Engineer: What surface does this antibody Fv cover on its target, a PH domain-containing protein from Micromonospora?

Target: MRATNPTTRNRWLASLSVAAATVAGLAVPQQAQAAAGDVSYVLNHTNVRVCGSVRQIQCPDGLGANGVKGSVVGDQWDRTWCWRDGEWAGEPSTNRWFKITANTTAGWKTGWVSAAQVPIQAFVPWCSSWN

Starting Fv: VH: QVQLQQSGPGLVKPSGTLSLTCAVSGASITSRARWSWVRQSPGRGLEWIGGIWNGGDTKYSPSLKSRVTMSVDQPKNQFSLHLTSVTAADTAVYYCARLSGVTDYWGQGTLVTVSS VL: DIQLTQSPSSLSVSVGDRVTITCRASQAIGVFLAWYQQKPGKAPKLLLYAAKLLASGVPSRFSGSGSGTDFTLTISSLQPEDFATYYCQHHFMGYFFGGGTKVEIK

Analyst: A largely nonpolar patch around Pro119, Ile120 and Phe123, extending to Tyr41, Trp77 and the Pro92 loop, with a salt bridge at Asp75. Binder residues carry H: or L:, target residues have no prefix, and numbering is sequential along each chain. All structures and effects here are model predictions, untested by experiment.

Engineer: The first design combines H:G56E and H:L99K. H:Gly56 has no stable contact, and H:Leu99 grazes Phe123. What happens?

Analyst: Predicted binding is improved, and this becomes the reference. H:Glu56 finds no steady partner and H:Lys99 still grazes Phe123, so their contacts don't explain the gain. The pose shifts, bringing L:Ala50 against Ile120 and taking H:Val102 off Ala35.

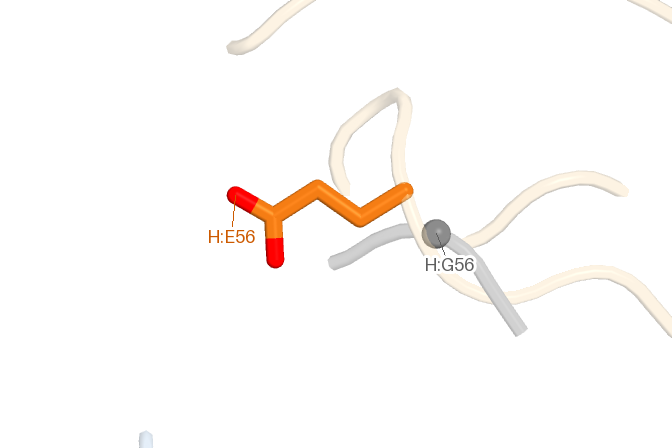
H:G56E, with no target residue near enough to draw; close-ups show old side chains gray, new ones orange and target residues blue. The close-ups each come from a single predicted structure, whose polar contacts are dashed; the text follows the consensus of the predictions, so the two can differ.

Engineer: What about H:T103V with L:Y49F? H:Thr103 has no steady contact, while the framework residue L:Tyr49 rests on Trp77 and Ile120.

Analyst: The calculation strongly disfavors the pair, and no reliable pose emerges. Each edit removes a hydroxyl, but I can't tell whether either loss is responsible.

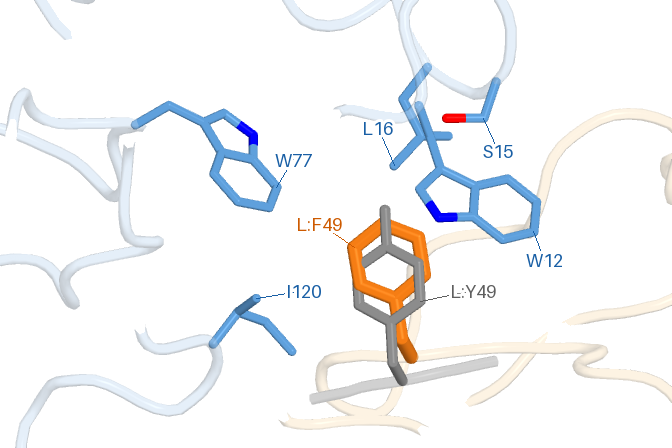
L:Y49F with Trp77 and Ile120.

Engineer: And H:K59R with L:L53F? H:Lys59 brushes Arg2, and L:Leu53 lies against Tyr41.

Analyst: Predicted binding is sharply reduced. H:Arg59 sits near Arg96, where like charges may repel. L:Phe53 adds Ile120, but in the shifted pose L:Tyr49 loses Trp77 and L:Val31 loses Leu43.

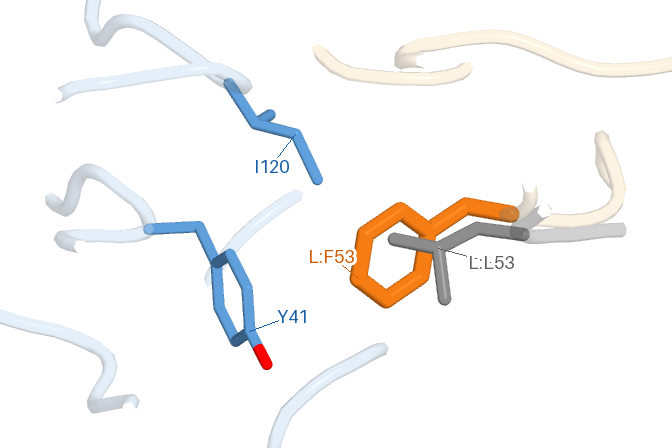
L:L53F with Tyr41 and Ile120.

Engineer: H:Ser100 just reaches Phe123, and L:Phe92 covers Pro92, Thr94 and Ala115. How do H:S100N and L:F92M fare?

Analyst: They underperform badly in silico. The pose moves, H:Asn100 hydrogen-bonds to the Ala35 backbone, and L:Met92 keeps the same three partners. The contacts offer no explanation, though a flat ring may suit that loop better than flexible methionine.

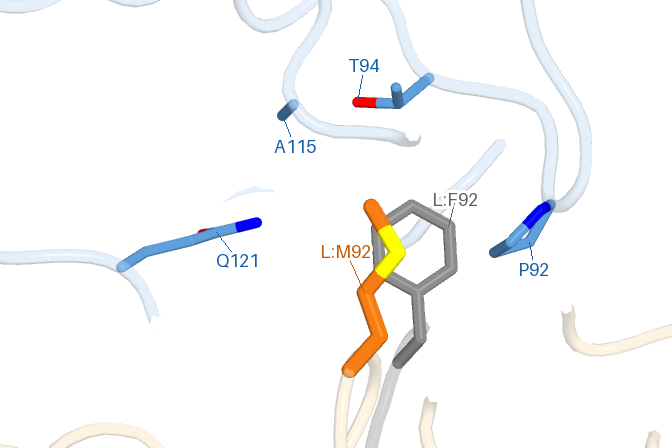
L:F92M with Pro92, Thr94 and Ala115.

Engineer: Take H:K59F, H:R98K and L:L53D. H:Lys59 grazes Arg2, H:Arg98 has no regular partner, and L:Leu53 touches Tyr41.

Analyst: The combination is predicted to be very harmful, and its placement is uncertain. Aspartate is plausibly a poor partner for the Tyr41 ring, but any of the edits could contribute.

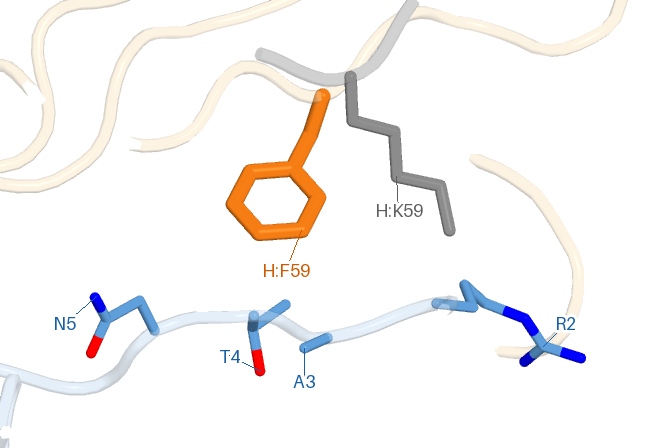
H:K59F with Arg2, Ala3 and Thr4.

Engineer: How about H:R34Y, H:K59E and H:V102I? H:Arg34 leans on Phe123, H:Lys59 skims Arg2, and H:Val102 meets Trp77.

Analyst: This design falls far below the reference in silico. Without a dependable pose, I can't separate the charge changes from the added bulk.

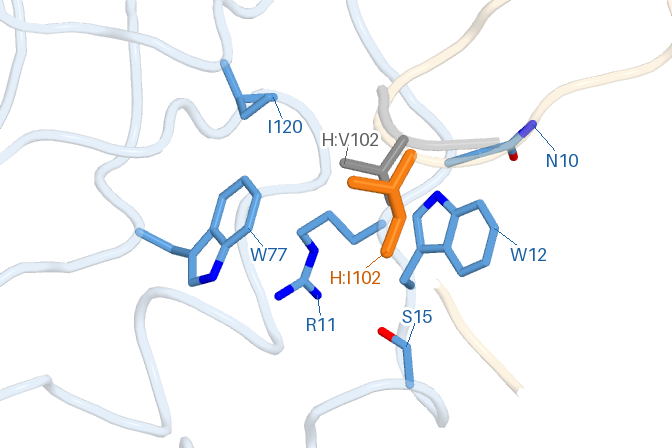
H:V102I with Trp77 and Ile120.

Engineer: Suppose H:K59W accompanies L:A50L. The lysine has its slight Arg2 contact, and L:Ala50 sits against Pro119 and Ile120.

Analyst: Predicted binding is greatly reduced, with no trustworthy pose. Leucine may not fit where alanine lies so close to the target. However, every design replacing H:Lys59 has also done poorly, always alongside other edits.

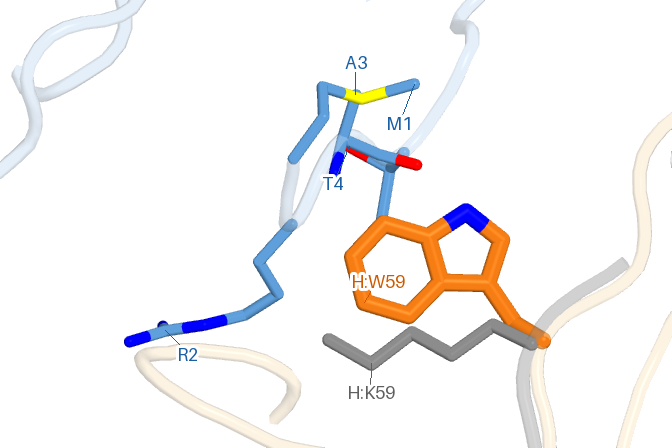
H:K59W with Met1, Arg2 and Ala3.

Engineer: What do H:G101Q and H:D104K do? H:Gly101 lightly touches Phe123, and H:Asp104 makes no lasting contact.

Analyst: Predicted binding is essentially unchanged, so the reference stays. H:Gln101 hydrogen-bonds to the backbone of Gly37 and Val39 and contacts Ile120 and Gln121, while H:Lys104 has no partner. The pose shifts and L:Phe92 loses Ala115. The new bonds may only repay the cost of displacing water from polar groups.

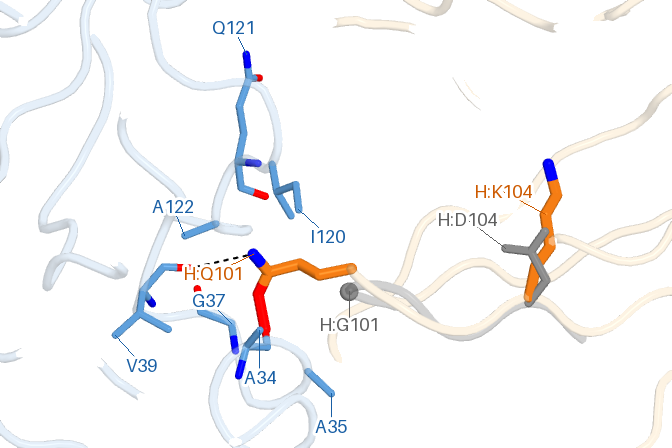
H:G101Q and H:D104K with Gly37, Val39, Ile120 and Gln121.

Engineer: Consider H:T103P, H:Y105W and L:F32I. Neither heavy-chain residue has a steady contact, but L:Phe32 spans Pro92, Ala116, Val118 and Pro119.

Analyst: The set is heavily disfavored by the calculation, which finds no convincing pose. Isoleucine probably can't cover what the ring does, and proline could also distort CDR-H3.

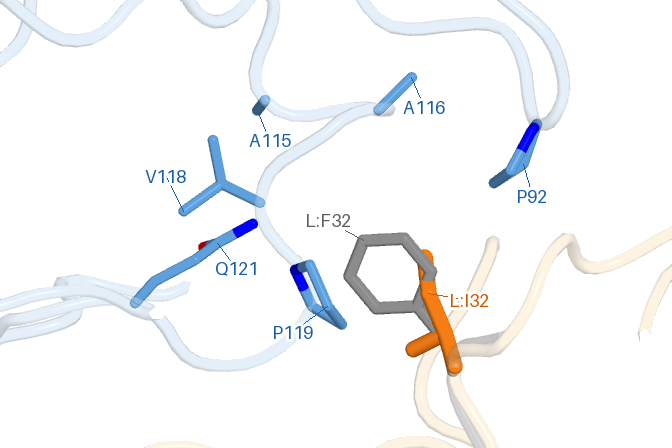
L:F32I with Pro92, Ala116, Val118 and Pro119.

Engineer: And H:V102L with L:H91Y? H:Val102 contacts Trp77, while L:His91 only skims Pro119 and Ile120.

Analyst: This design outperforms the reference in silico and replaces it. H:Leu102 reaches both Trp77 and Ile120, and L:Tyr91 lies against Pro119 and hydrogen-bonds to its backbone. As the pose adjusts, H:Arg32 gains Gly37, while L:Tyr49 loses Trp77 and L:Phe92 loses Ala115. Both longer side chains probably fill the nonpolar center better, though their shares are unknown.

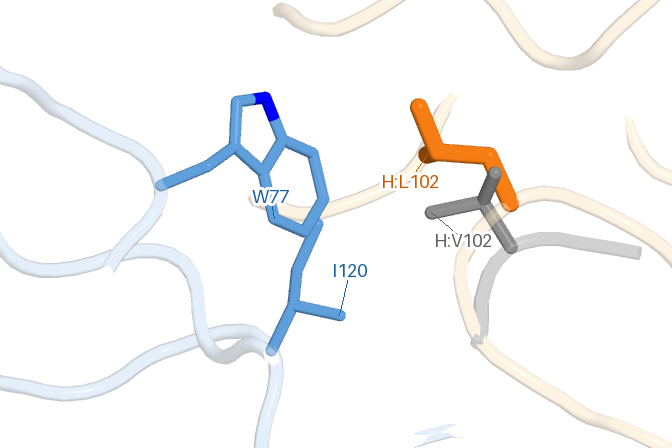
H:V102L with Trp77 and Ile120.

Engineer: What follows from H:T30S, H:W53E and H:D57P? H:Thr30 has no stable partner, H:Trp53 rests on Phe123, and H:Asp57 touches Asn10.

Analyst: Together they are predicted to be helpful, and are carried into the new reference. H:Glu53 keeps the Phe123 contact, while H:Ser30 and H:Pro57 have no steady partner. In the shifted pose, the earlier H:Glu56 forms a salt bridge with Arg96, and H:Leu102 gains Gln31. The benefit may be indirect, from repositioning CDR-H2.

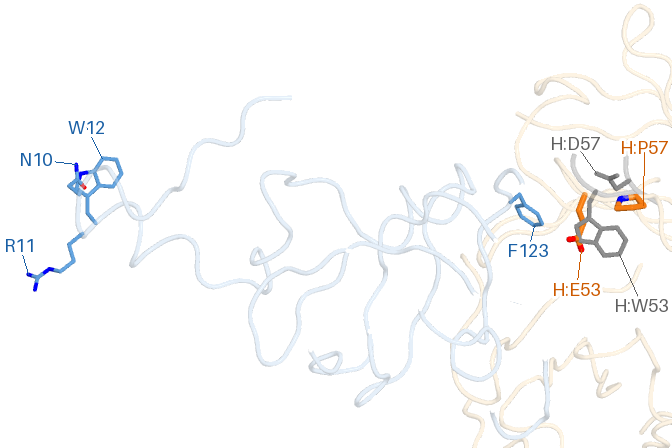
H:W53E and H:D57P with Asn10 and Phe123.

Engineer: How do H:R34L, L:V31A and L:F32Y compare? H:Arg34 meets Phe123, L:Val31 touches Leu43 and Pro119, and L:Phe32 covers Pro92, Ala116, Val118 and Pro119.

Analyst: Predicted binding drops steeply, and the pose is unresolved. Alanine offers less nonpolar surface, and tyrosine could bury an unpaired hydroxyl, but losing the arginine may matter too.

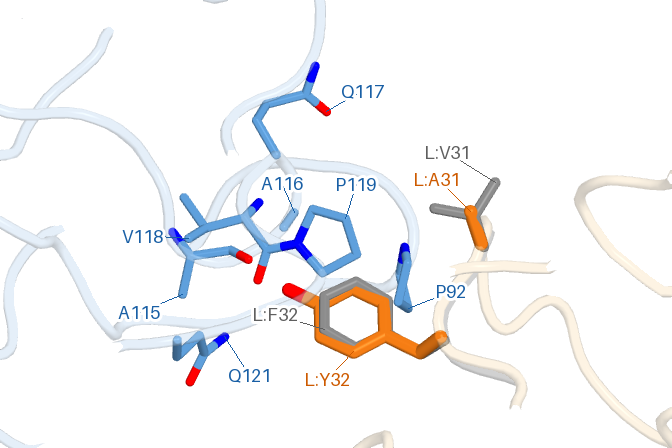
L:F32Y and L:V31A with Pro92, Ala116, Val118 and Pro119.

Engineer: What about H:A33R with H:R34E? H:Ala33 grazes Phe123, and H:Arg34 presses against it.

Analyst: The pair is predicted to be severely harmful. H:Arg33 contacts Phe123, but H:Glu34 holds nothing steadily. The pose shifts, and H:Arg32 loses Ala36, Gly37 and its hydrogen bond to the Phe123 backbone. An arginine one position over apparently can't substitute, and all the designs replacing H:Arg34 fare poorly.

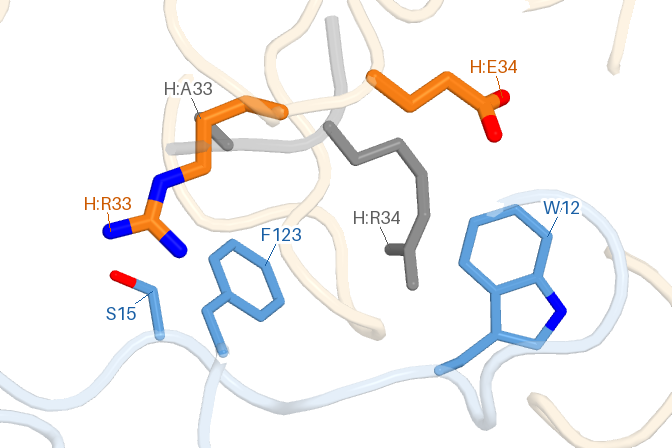
H:A33R and H:R34E with Trp12, Ser15 and Phe123.

Engineer: And L:G30K with L:L53F? L:Gly30 brushes Glu91 and Pro92, and L:Leu53 lies on Tyr41.

Analyst: They underperform by a wide margin in silico. L:Lys30 touches Leu43 and hydrogen-bonds to Gln117 and the backbone of Glu91 and Ala116, while L:Phe53 adds Trp77 and Ile120. These contacts belong to a different pose, so the added bulk may be incompatible with the reference arrangement.

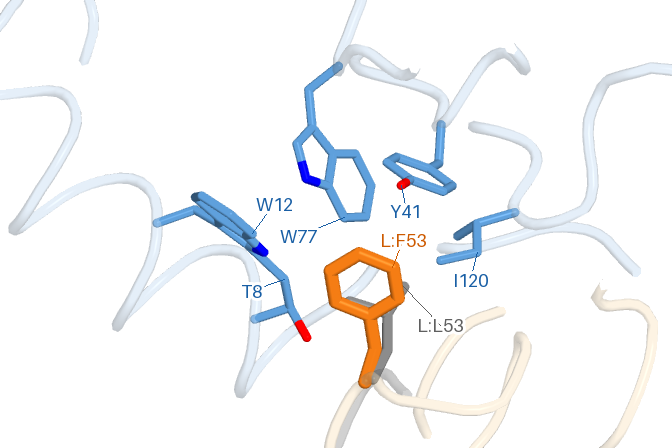
L:L53F with Tyr41, Trp77 and Ile120.

Engineer: Which design is best overall?

Analyst: The one carrying H:T30S, H:W53E, H:G56E, H:D57P, H:L99K, H:V102L and L:H91Y. Its predicted binding is much improved over the start, and its interface is modelled with confidence.

Final Fv: VH: QVQLQQSGPGLVKPSGTLSLTCAVSGASISSRARWSWVRQSPGRGLEWIGGIENGEPTKYSPSLKSRVTMSVDQPKNQFSLHLTSVTAADTAVYYCARKSGLTDYWGQGTLVTVSS VL: DIQLTQSPSSLSVSVGDRVTITCRASQAIGVFLAWYQQKPGKAPKLLLYAAKLLASGVPSRFSGSGSGTDFTLTISSLQPEDFATYYCQHYFMGYFFGGGTKVEIK

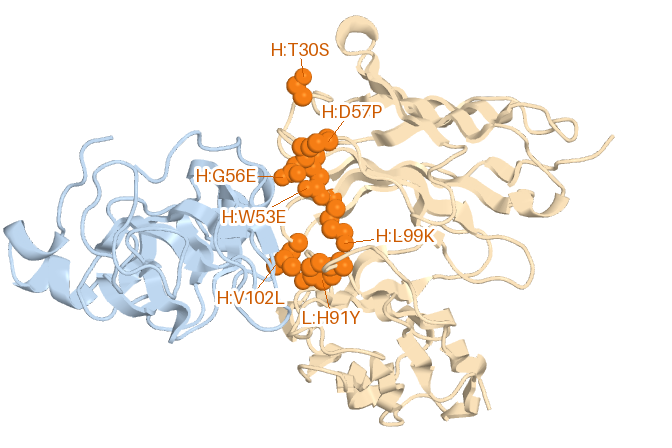
The final complex, with the target pale blue, the binder pale orange and side chains that differ from the start as orange spheres.

Engineer: So what does this target want from a binder?

Analyst: The predictions favor close nonpolar packing around Pro119 and Ile120: leucine at H:102, small alanine at L:50, valine at L:31, and aromatic rings at L:32, L:49 and L:91, where tyrosine also bonds to the backbone. L:Phe92 covers the Pro92 loop, L:Leu53 meets Tyr41, and H:Arg32, H:Arg34 and H:Glu53 gather around Phe123. Opposite charges pair H:Glu56 with Arg96 and L:Lys52 with Asp75.

The calculation disfavors designs that replace H:Arg34, H:Lys59, L:Phe32 or L:Leu53, or enlarge L:Ala50, though no edit is assessed alone. Extra contacts are no guarantee of better predicted binding, especially when existing ones are lost.